Reshaping a minibinder against sea urchin profilin

The target is profilin, a small actin-binding protein, here from a sea urchin (Euechinoidea). The binding site spans the helices near the two ends of its chain, along with neighboring strands and loops.

Target sequence: MMDQSRYWEDFVNEKLVQGGAVTGICLVSHQGVCLYSMGLLKDFEKTCDVKQILHLFNDSRKQKTSLLSVYVTGQGSLSFQVHQQTNCSLIATSAGSHIGLLMGNLPHGILACTYTHREPEIGRAKKQFEEVCRLLRS

Starting minibinder, 74 residues: MSLLEEALKLLKGLEKGELRFDEPEGRIEYREELEEVKEKGDEEIKKKVAEYFFKNKKNYSSSIIATFLFYFLA

Here is the predicted structure of the unmutated complex.
Amino acid sequence: MMDQSRYWEDFVNEKLVQGGAVTGICLVSHQGVCLYSMGLLKDFEKTCDVKQILHLFNDSRKQKTSLLSVYVTGQGSLSFQVHQQTNCSLIATSAGSHIGLLMGNLPHGILACTYTHREPEIGRAKKQFEEVCRLLRS
Amino acid sequence: MSLLEEALKLLKGLEKGELRFDEPEGRIEYREELEEVKEKGDEEIKKKVAEYFFKNKKNYSSSIIATFLFYFLA
């Protein structure tokens, strides 16, 4: 069986890790298979219910999620307050920890990403995340 | 032509600009041919295609690389 994680790692390092704003990444398929993970989200798949996350995106107009519990490597489960939620994206922050969370629903999976929640990292992380989502959606 | 030869021809065409990835038809053709190789290829064929692709990675745009990762490897 071919180990494909190194191919994902090069792409992810170039597009998301470069610049230092992004602190954790997980790309998981809609079936719950981890395609890549690192940093603060390397354990995300183990504690995440992908089906529930997909429901958040699919029902975004009908229900609003104010809090999302996410396991952060080294810190345990943290509560993230959701600031924006659409059918394809979510932006949230953890009080007191200066950790931001971005999630995108893509055709074949979910991309989740943590970043340092202060300027200039906020702008860098959002820009990088949007570009990667655009590439993976094309 | 064998499935492996077809896949490598596709990738060489991308390197030469023969497949217009900036056009919707080119992107659709690329995805469809990748999906065919993924569906019909055994593990050895898929490994050889991936090895060729990433040996020549610098010749491909980020969009081409992202599509390969998500439609062929995922």

Near its N-terminus, profilin presents the aromatic Tyr7, Trp8 and Phe11 and the charged Asp10, Glu14 and Lys15. Its C-terminal end supplies Arg134, Leu135, Leu136 and Ser138, and the site also takes in Met1, Met2, Gln4, Leu35 and the stretch from Leu106 to Gly109. The binder faces this surface mainly with its third and fourth helices.

Nothing here is measured in a lab: every structure and every outcome is a computed prediction. Each mutant is made from, and compared with, the parent sequence, meaning the best design so far.

1. The predicted outcome of Ala66Gly for engagement of profilin is a loss. In the parent, Ala66 on helix 4 rests against the target's Phe11 and Leu135, whereas the mutant cannot be placed on the target with confidence. Glycine removes the methyl group that makes those contacts and also loosens a helix, and either effect could be responsible. Alanine stays.

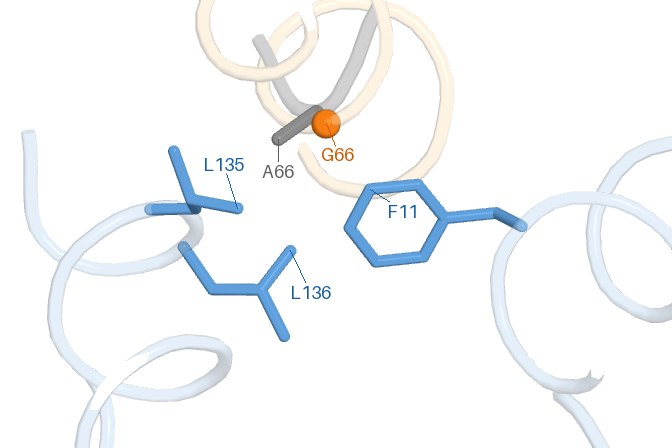
Ala66Gly laid onto the parent's pose near profilin's Phe11, Leu135 and Leu136, with the old side chain in gray, the new residue in orange and target residues in blue. Dashes in these pictures mark polar contacts in a single prediction; the text counts only contacts that most of the models share.

2. What Phe70Asp does to modelled binding is weaken it. Phe70 reaches from helix 4 into a largely hydrophobic pocket formed by profilin's Trp8, Leu27, Leu106, His108 and Leu136. With aspartate, no reliable binding mode emerges. A short, charged side chain probably leaves the pocket unfilled and is costly to strip of water, and the mutation is dropped.

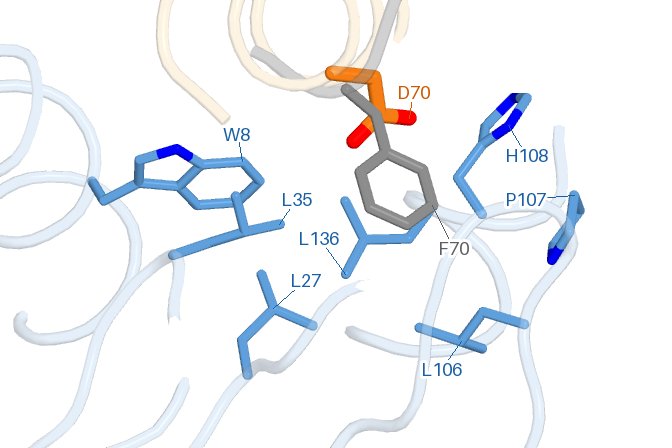
Phe70Asp laid onto the parent's pose, among target residues including Trp8, Leu106, His108 and Leu136.

3. The model says Tyr71Val weakens the interface. The binder's Tyr71, on helix 4, lies against profilin's His108, while the valine mutant has no dependable pose. Valine may be too short to replace the ring, and its branching close to the backbone suits a helix poorly. The parent sequence is unchanged.

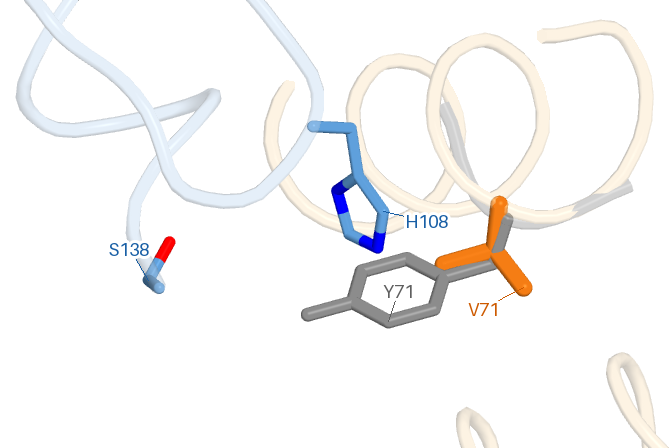
Tyr71Val, shown with profilin's His108 and Ser138.

4. Tyr71Pro leaves the design a weaker binder in the prediction. The ring that meets the target's His108 is again removed, and again the complex is uncertain. Proline also lacks the backbone NH used in helical hydrogen bonds. Together, the two replacements suggest that the tyrosine ring is useful here, and it is retained.

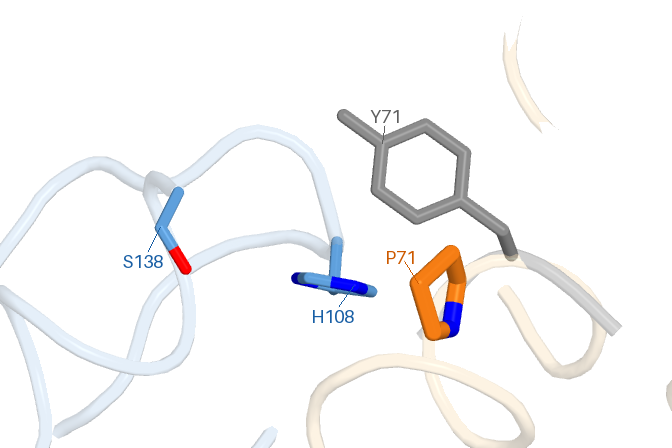
Tyr71Pro, shown with profilin's His108 and Ser138.

5. The computed outcome of Glu51Asp is essentially no change. Both acids at this helix 3 position only graze profilin's Tyr7. Shortening a peripheral side chain while keeping its charge plausibly disturbs little. With no clear gain, the parent sequence keeps Glu51.

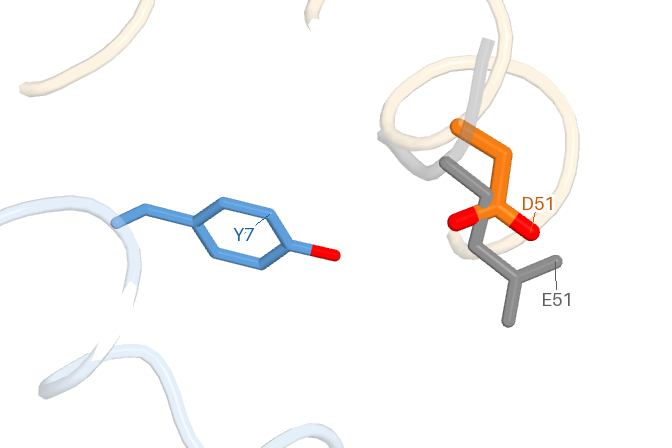
Glu51Asp beside the target's Tyr7.

6. What Thr67Ile does to predicted binding is strengthen it greatly. Threonine on helix 4 hardly reaches profilin's Ser138, whereas isoleucine settles against its Leu136. The binder also shifts: Arg31, Lys57 and Ser62 gain contacts with the target's Ser138, Tyr7 and Phe11, respectively. In exchange, Lys57 loses its salt bridge to profilin's Asp10, and Ser62 loses its hydrogen bond to profilin's Lys15 and its contact with Leu135. Extending the hydrophobic face of the helix is a likely source of the gain, though the shift may contribute. This mutant becomes the parent sequence.

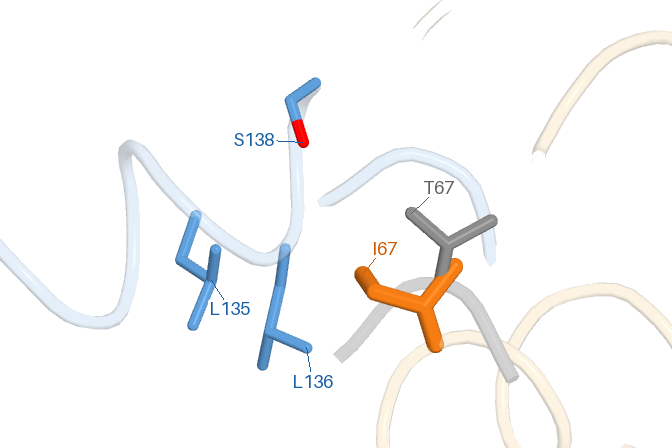
Thr67Ile with the target's Leu135, Leu136 and Ser138.

7. According to the model, Ile67Asn weakens the interface. Asparagine gives up the contact with profilin's Leu136 and hydrogen bonds to both the backbone and side chain of its Ser138. The contacts that the binder's Arg31, Lys57 and Ser62 had just gained disappear, while helix 3 picks up contacts with the target's Met2. New hydrogen bonds need not improve a design, since they compete with bonds to water, and nonpolar packing appears to be worth more here. Ile67 stays.

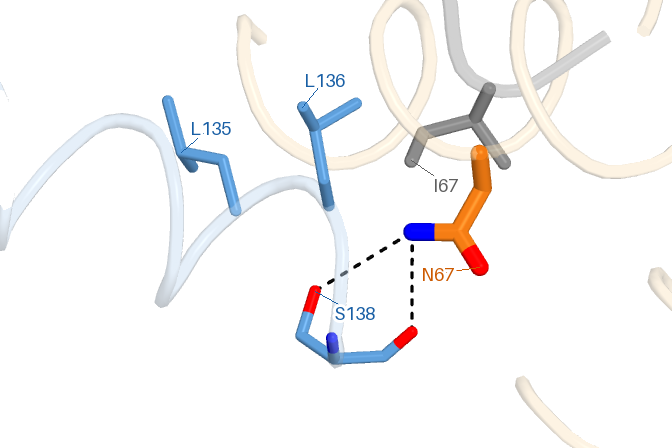
Ile67Asn with the target's Leu135, Leu136 and Ser138.

8. Phe70Met leaves the design a stronger predicted binder. Methionine keeps the ring's contacts with profilin's Trp8, Leu106, His108 and Leu136, loses those with Leu27 and Leu35, and adds Pro107. The pose moves again, restoring the salt bridge from Lys57 to the target's Asp10 and the hydrogen bond from Ser62 to its Lys15. The binder's Ala50 gains contact with profilin's Tyr7, while the packing that Arg31, Lys57 and Ser62 gained in mutant 6 is lost. Unlike aspartate, methionine is hydrophobic, and its flexibility may let the helix seat more comfortably. Met70 is carried forward.

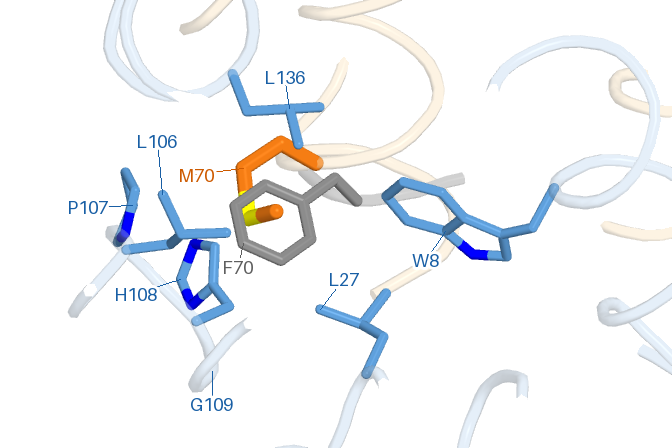
Phe70Met among target residues including Trp8, Leu27, Leu106, Pro107, His108 and Leu136.

9. The predicted outcome of Leu69Glu together with Ala74Ile is a large loss. In the parent, Leu69 on helix 4 nestles among profilin's Tyr7, Trp8 and Phe11, while the terminal Ala74 only brushes its Gln4, Trp8, Leu35 and His108. The double mutant finds no convincing placement. A charge pressed into the aromatic cluster is the likelier cause, but the bulkier last residue is not tested alone and may share the blame. Neither mutation is kept.

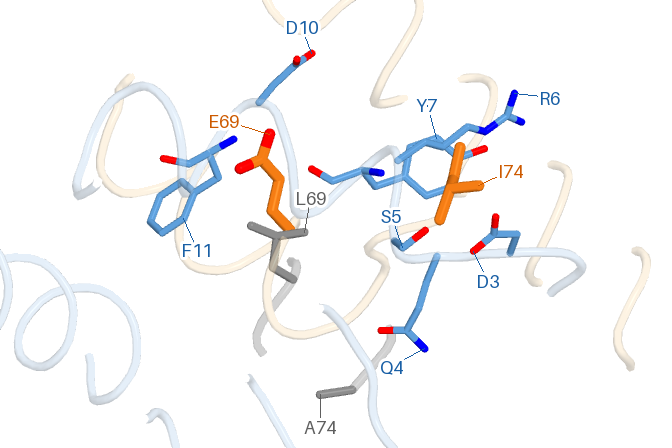
Leu69Glu and Ala74Ile laid onto the parent's pose, with target residues including Gln4, Tyr7, Asp10 and Phe11.

10. What Ser62Asp does to computed binding is strengthen it. Serine on helix 4 hydrogen bonds to profilin's Lys15 and touches its Leu135. Aspartate keeps the leucine contact, lies against the lysine and forms a salt bridge with it. That pairing seems to outweigh two drawbacks: the target's negatively charged Glu14 is close by, and the binder's Ile65 loses contact with profilin's Phe11. Asp62 joins the parent sequence.

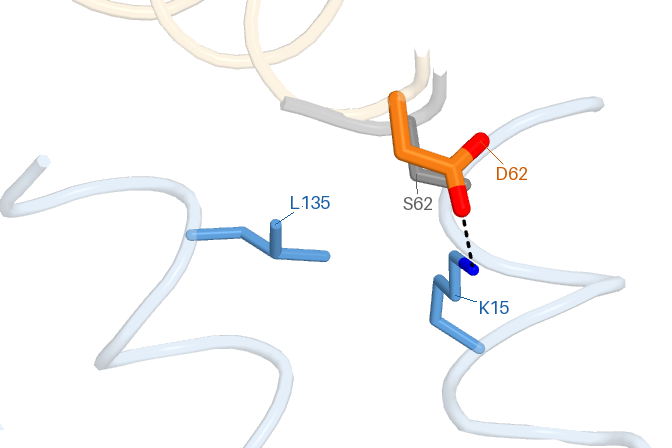
Ser62Asp beside profilin's Lys15 and Leu135.

11. The model says Asp62Phe weakens the interface severely. Phenylalanine cannot form the salt bridge with the target's Lys15, and the mutant has no trustworthy pose. Serine and aspartate are both small and polar, and both bond to that lysine, so a large ring probably removes the pairing and crowds the site. Asp62 remains.

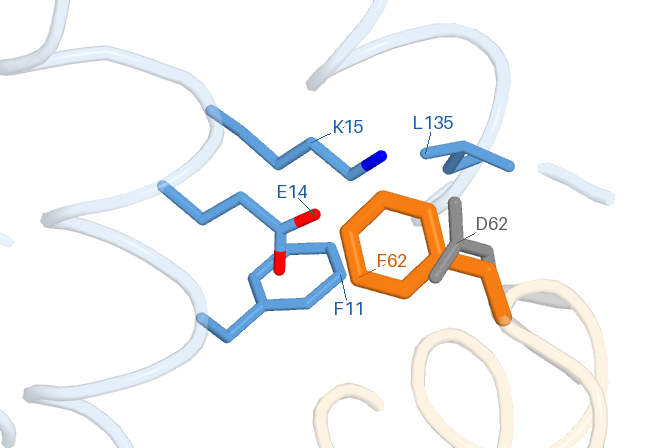
Asp62Phe laid onto the parent's pose near profilin's Phe11, Glu14, Lys15 and Leu135.

12. Ser63Glu and Ile64Ala together leave the design a stronger binder, by prediction. On helix 4, position 63 trades a hydrogen bond to profilin's Ser138 for a salt bridge with its Arg134 and contact with its Leu135. Position 64 has no lasting contact with the target before or after. Elsewhere, the binder's Arg31 loses its hydrogen bond to the backbone of profilin's Ser138, and Lys57 its salt bridge to profilin's Asp10. The new charge pair is a plausible explanation, but the effects of the two mutations cannot be separated. Both are carried forward.

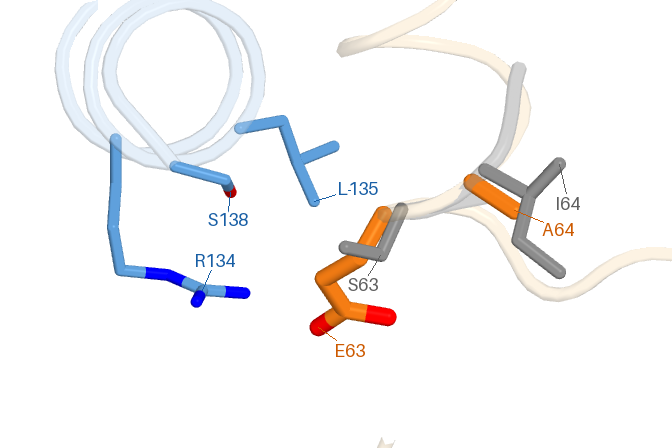
Ser63Glu and Ile64Ala with the target's Arg134, Leu135 and Ser138.

13. The modelled outcome of Glu43Ala with Leu69Tyr is a large loss. Glu43 on helix 3 touches profilin's Met1 and hydrogen bonds to the backbone of its Met2, and alanine does neither. Tyrosine at position 69 still meets the target's Tyr7, Trp8 and Phe11, and adds a hydrogen bond to the Tyr7 backbone. The lost hold on the N-terminus or an awkward fit of the larger ring could matter, but the contacts do not clearly explain so steep a fall. Both mutations are discarded.

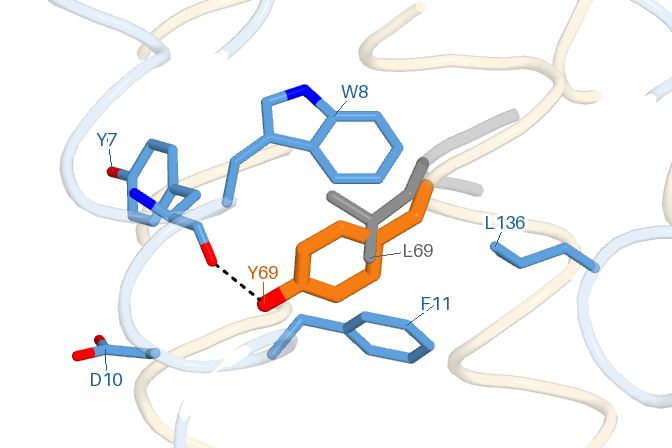
Leu69Tyr among profilin's Tyr7, Trp8, Asp10, Phe11 and Leu136.

14. What Glu35Phe does to expected binding is weaken it. Glutamate on helix 2 only skims profilin's His108, while phenylalanine rests against it. The binder's Arg31 regains its hydrogen bond to the backbone of the target's Ser138, and Leu73 stops packing against the target's Gln4. These changes offer no clear reason for the loss, a reminder that an added contact is not necessarily a gain. Glu35 stays.

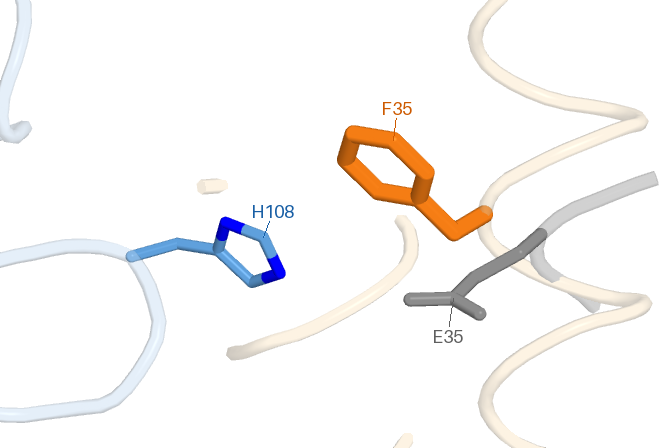
Glu35Phe beside the target's His108.

15. The model says Phe54Pro weakens the interface sharply. Phe54 on helix 3 leans on profilin's Tyr7, and with proline the binder's position becomes uncertain. The mutation removes an aromatic contact and probably distorts the helix too, so it does not show how much the ring alone is worth. The parent sequence keeps Phe54.

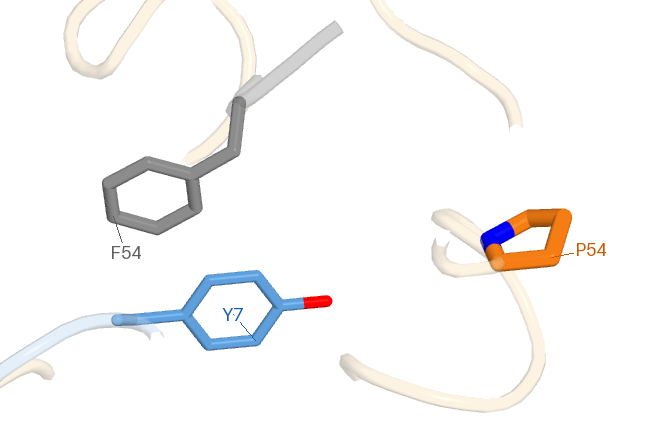
Phe54Pro laid onto the parent's pose beside the target's Tyr7.

16. Leu73Val leaves the design about as good a binder in the prediction. At the end of helix 4, valine preserves the backbone hydrogen bond to profilin's Gln4 and the contact with its Tyr7, but no longer packs against Gln4. Helix 3 loses contacts with the target's Met2, while the binder's Arg27, Lys57 and Met70 gain interactions with profilin's Ser138, Asp10 and Trp8, respectively. The changes may roughly cancel, and Leu73 is retained.

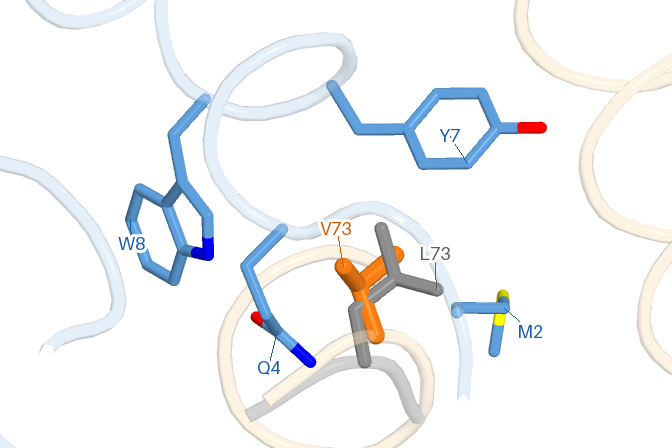
Leu73Val with profilin's Met2, Gln4, Tyr7 and Trp8.

The best design overall is mutant 12, which carries Ser62Asp, Ser63Glu, Ile64Ala, Thr67Ile and Phe70Met. Its interface is modelled with confidence, and it is predicted to engage profilin far better than the starting design does.

Final sequence: MSLLEEALKLLKGLEKGELRFDEPEGRIEYREELEEVKEKGDEEIKKKVAEYFFKNKKNYSDEAIAIFLMYFLA

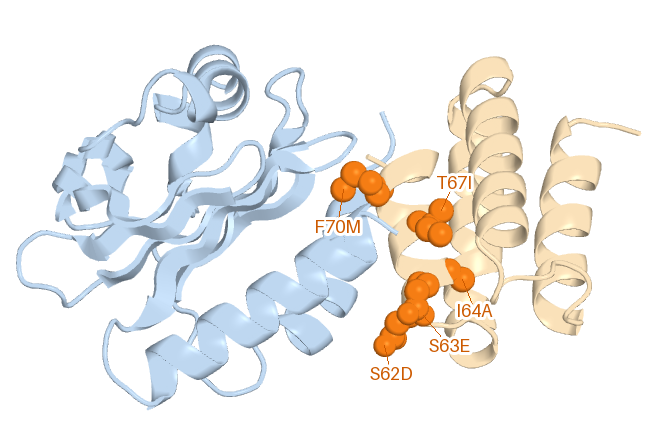
The whole final complex, with profilin in pale blue, the binder in pale orange and the side chains that differ from the start as orange spheres.

Against this target, the predictions favor a helix with a continuous hydrophobic face. On the binder's helix 4, that means a small Ala66 against profilin's Phe11 and Leu135, Leu69 in its cluster of Tyr7, Trp8 and Phe11, and a flexible Met70 in the pocket by its Leu106, His108 and Leu136. Position 67 does better with isoleucine than with either polar residue tried, and position 71 does best with a tyrosine ring against the target's His108. Helix 3 adds support, with Ala50 and Phe54 on profilin's Tyr7 and Glu43 at its N-terminus.

At the rim, the predictions favor acids facing the target's basic residues: Asp62 opposite Lys15 and, less certainly because it arrives with Ala64, Glu63 opposite Arg134. Binder positions 51 and 73 tolerate the conservative changes tried. The predictions disfavor charge in the hydrophobic core, glycine or proline at the helical contact positions tested, and phenylalanine in place of the acids at 35 and 62. Both double mutants that replace Leu69 fare much worse, so keeping that leucine is the cautious choice.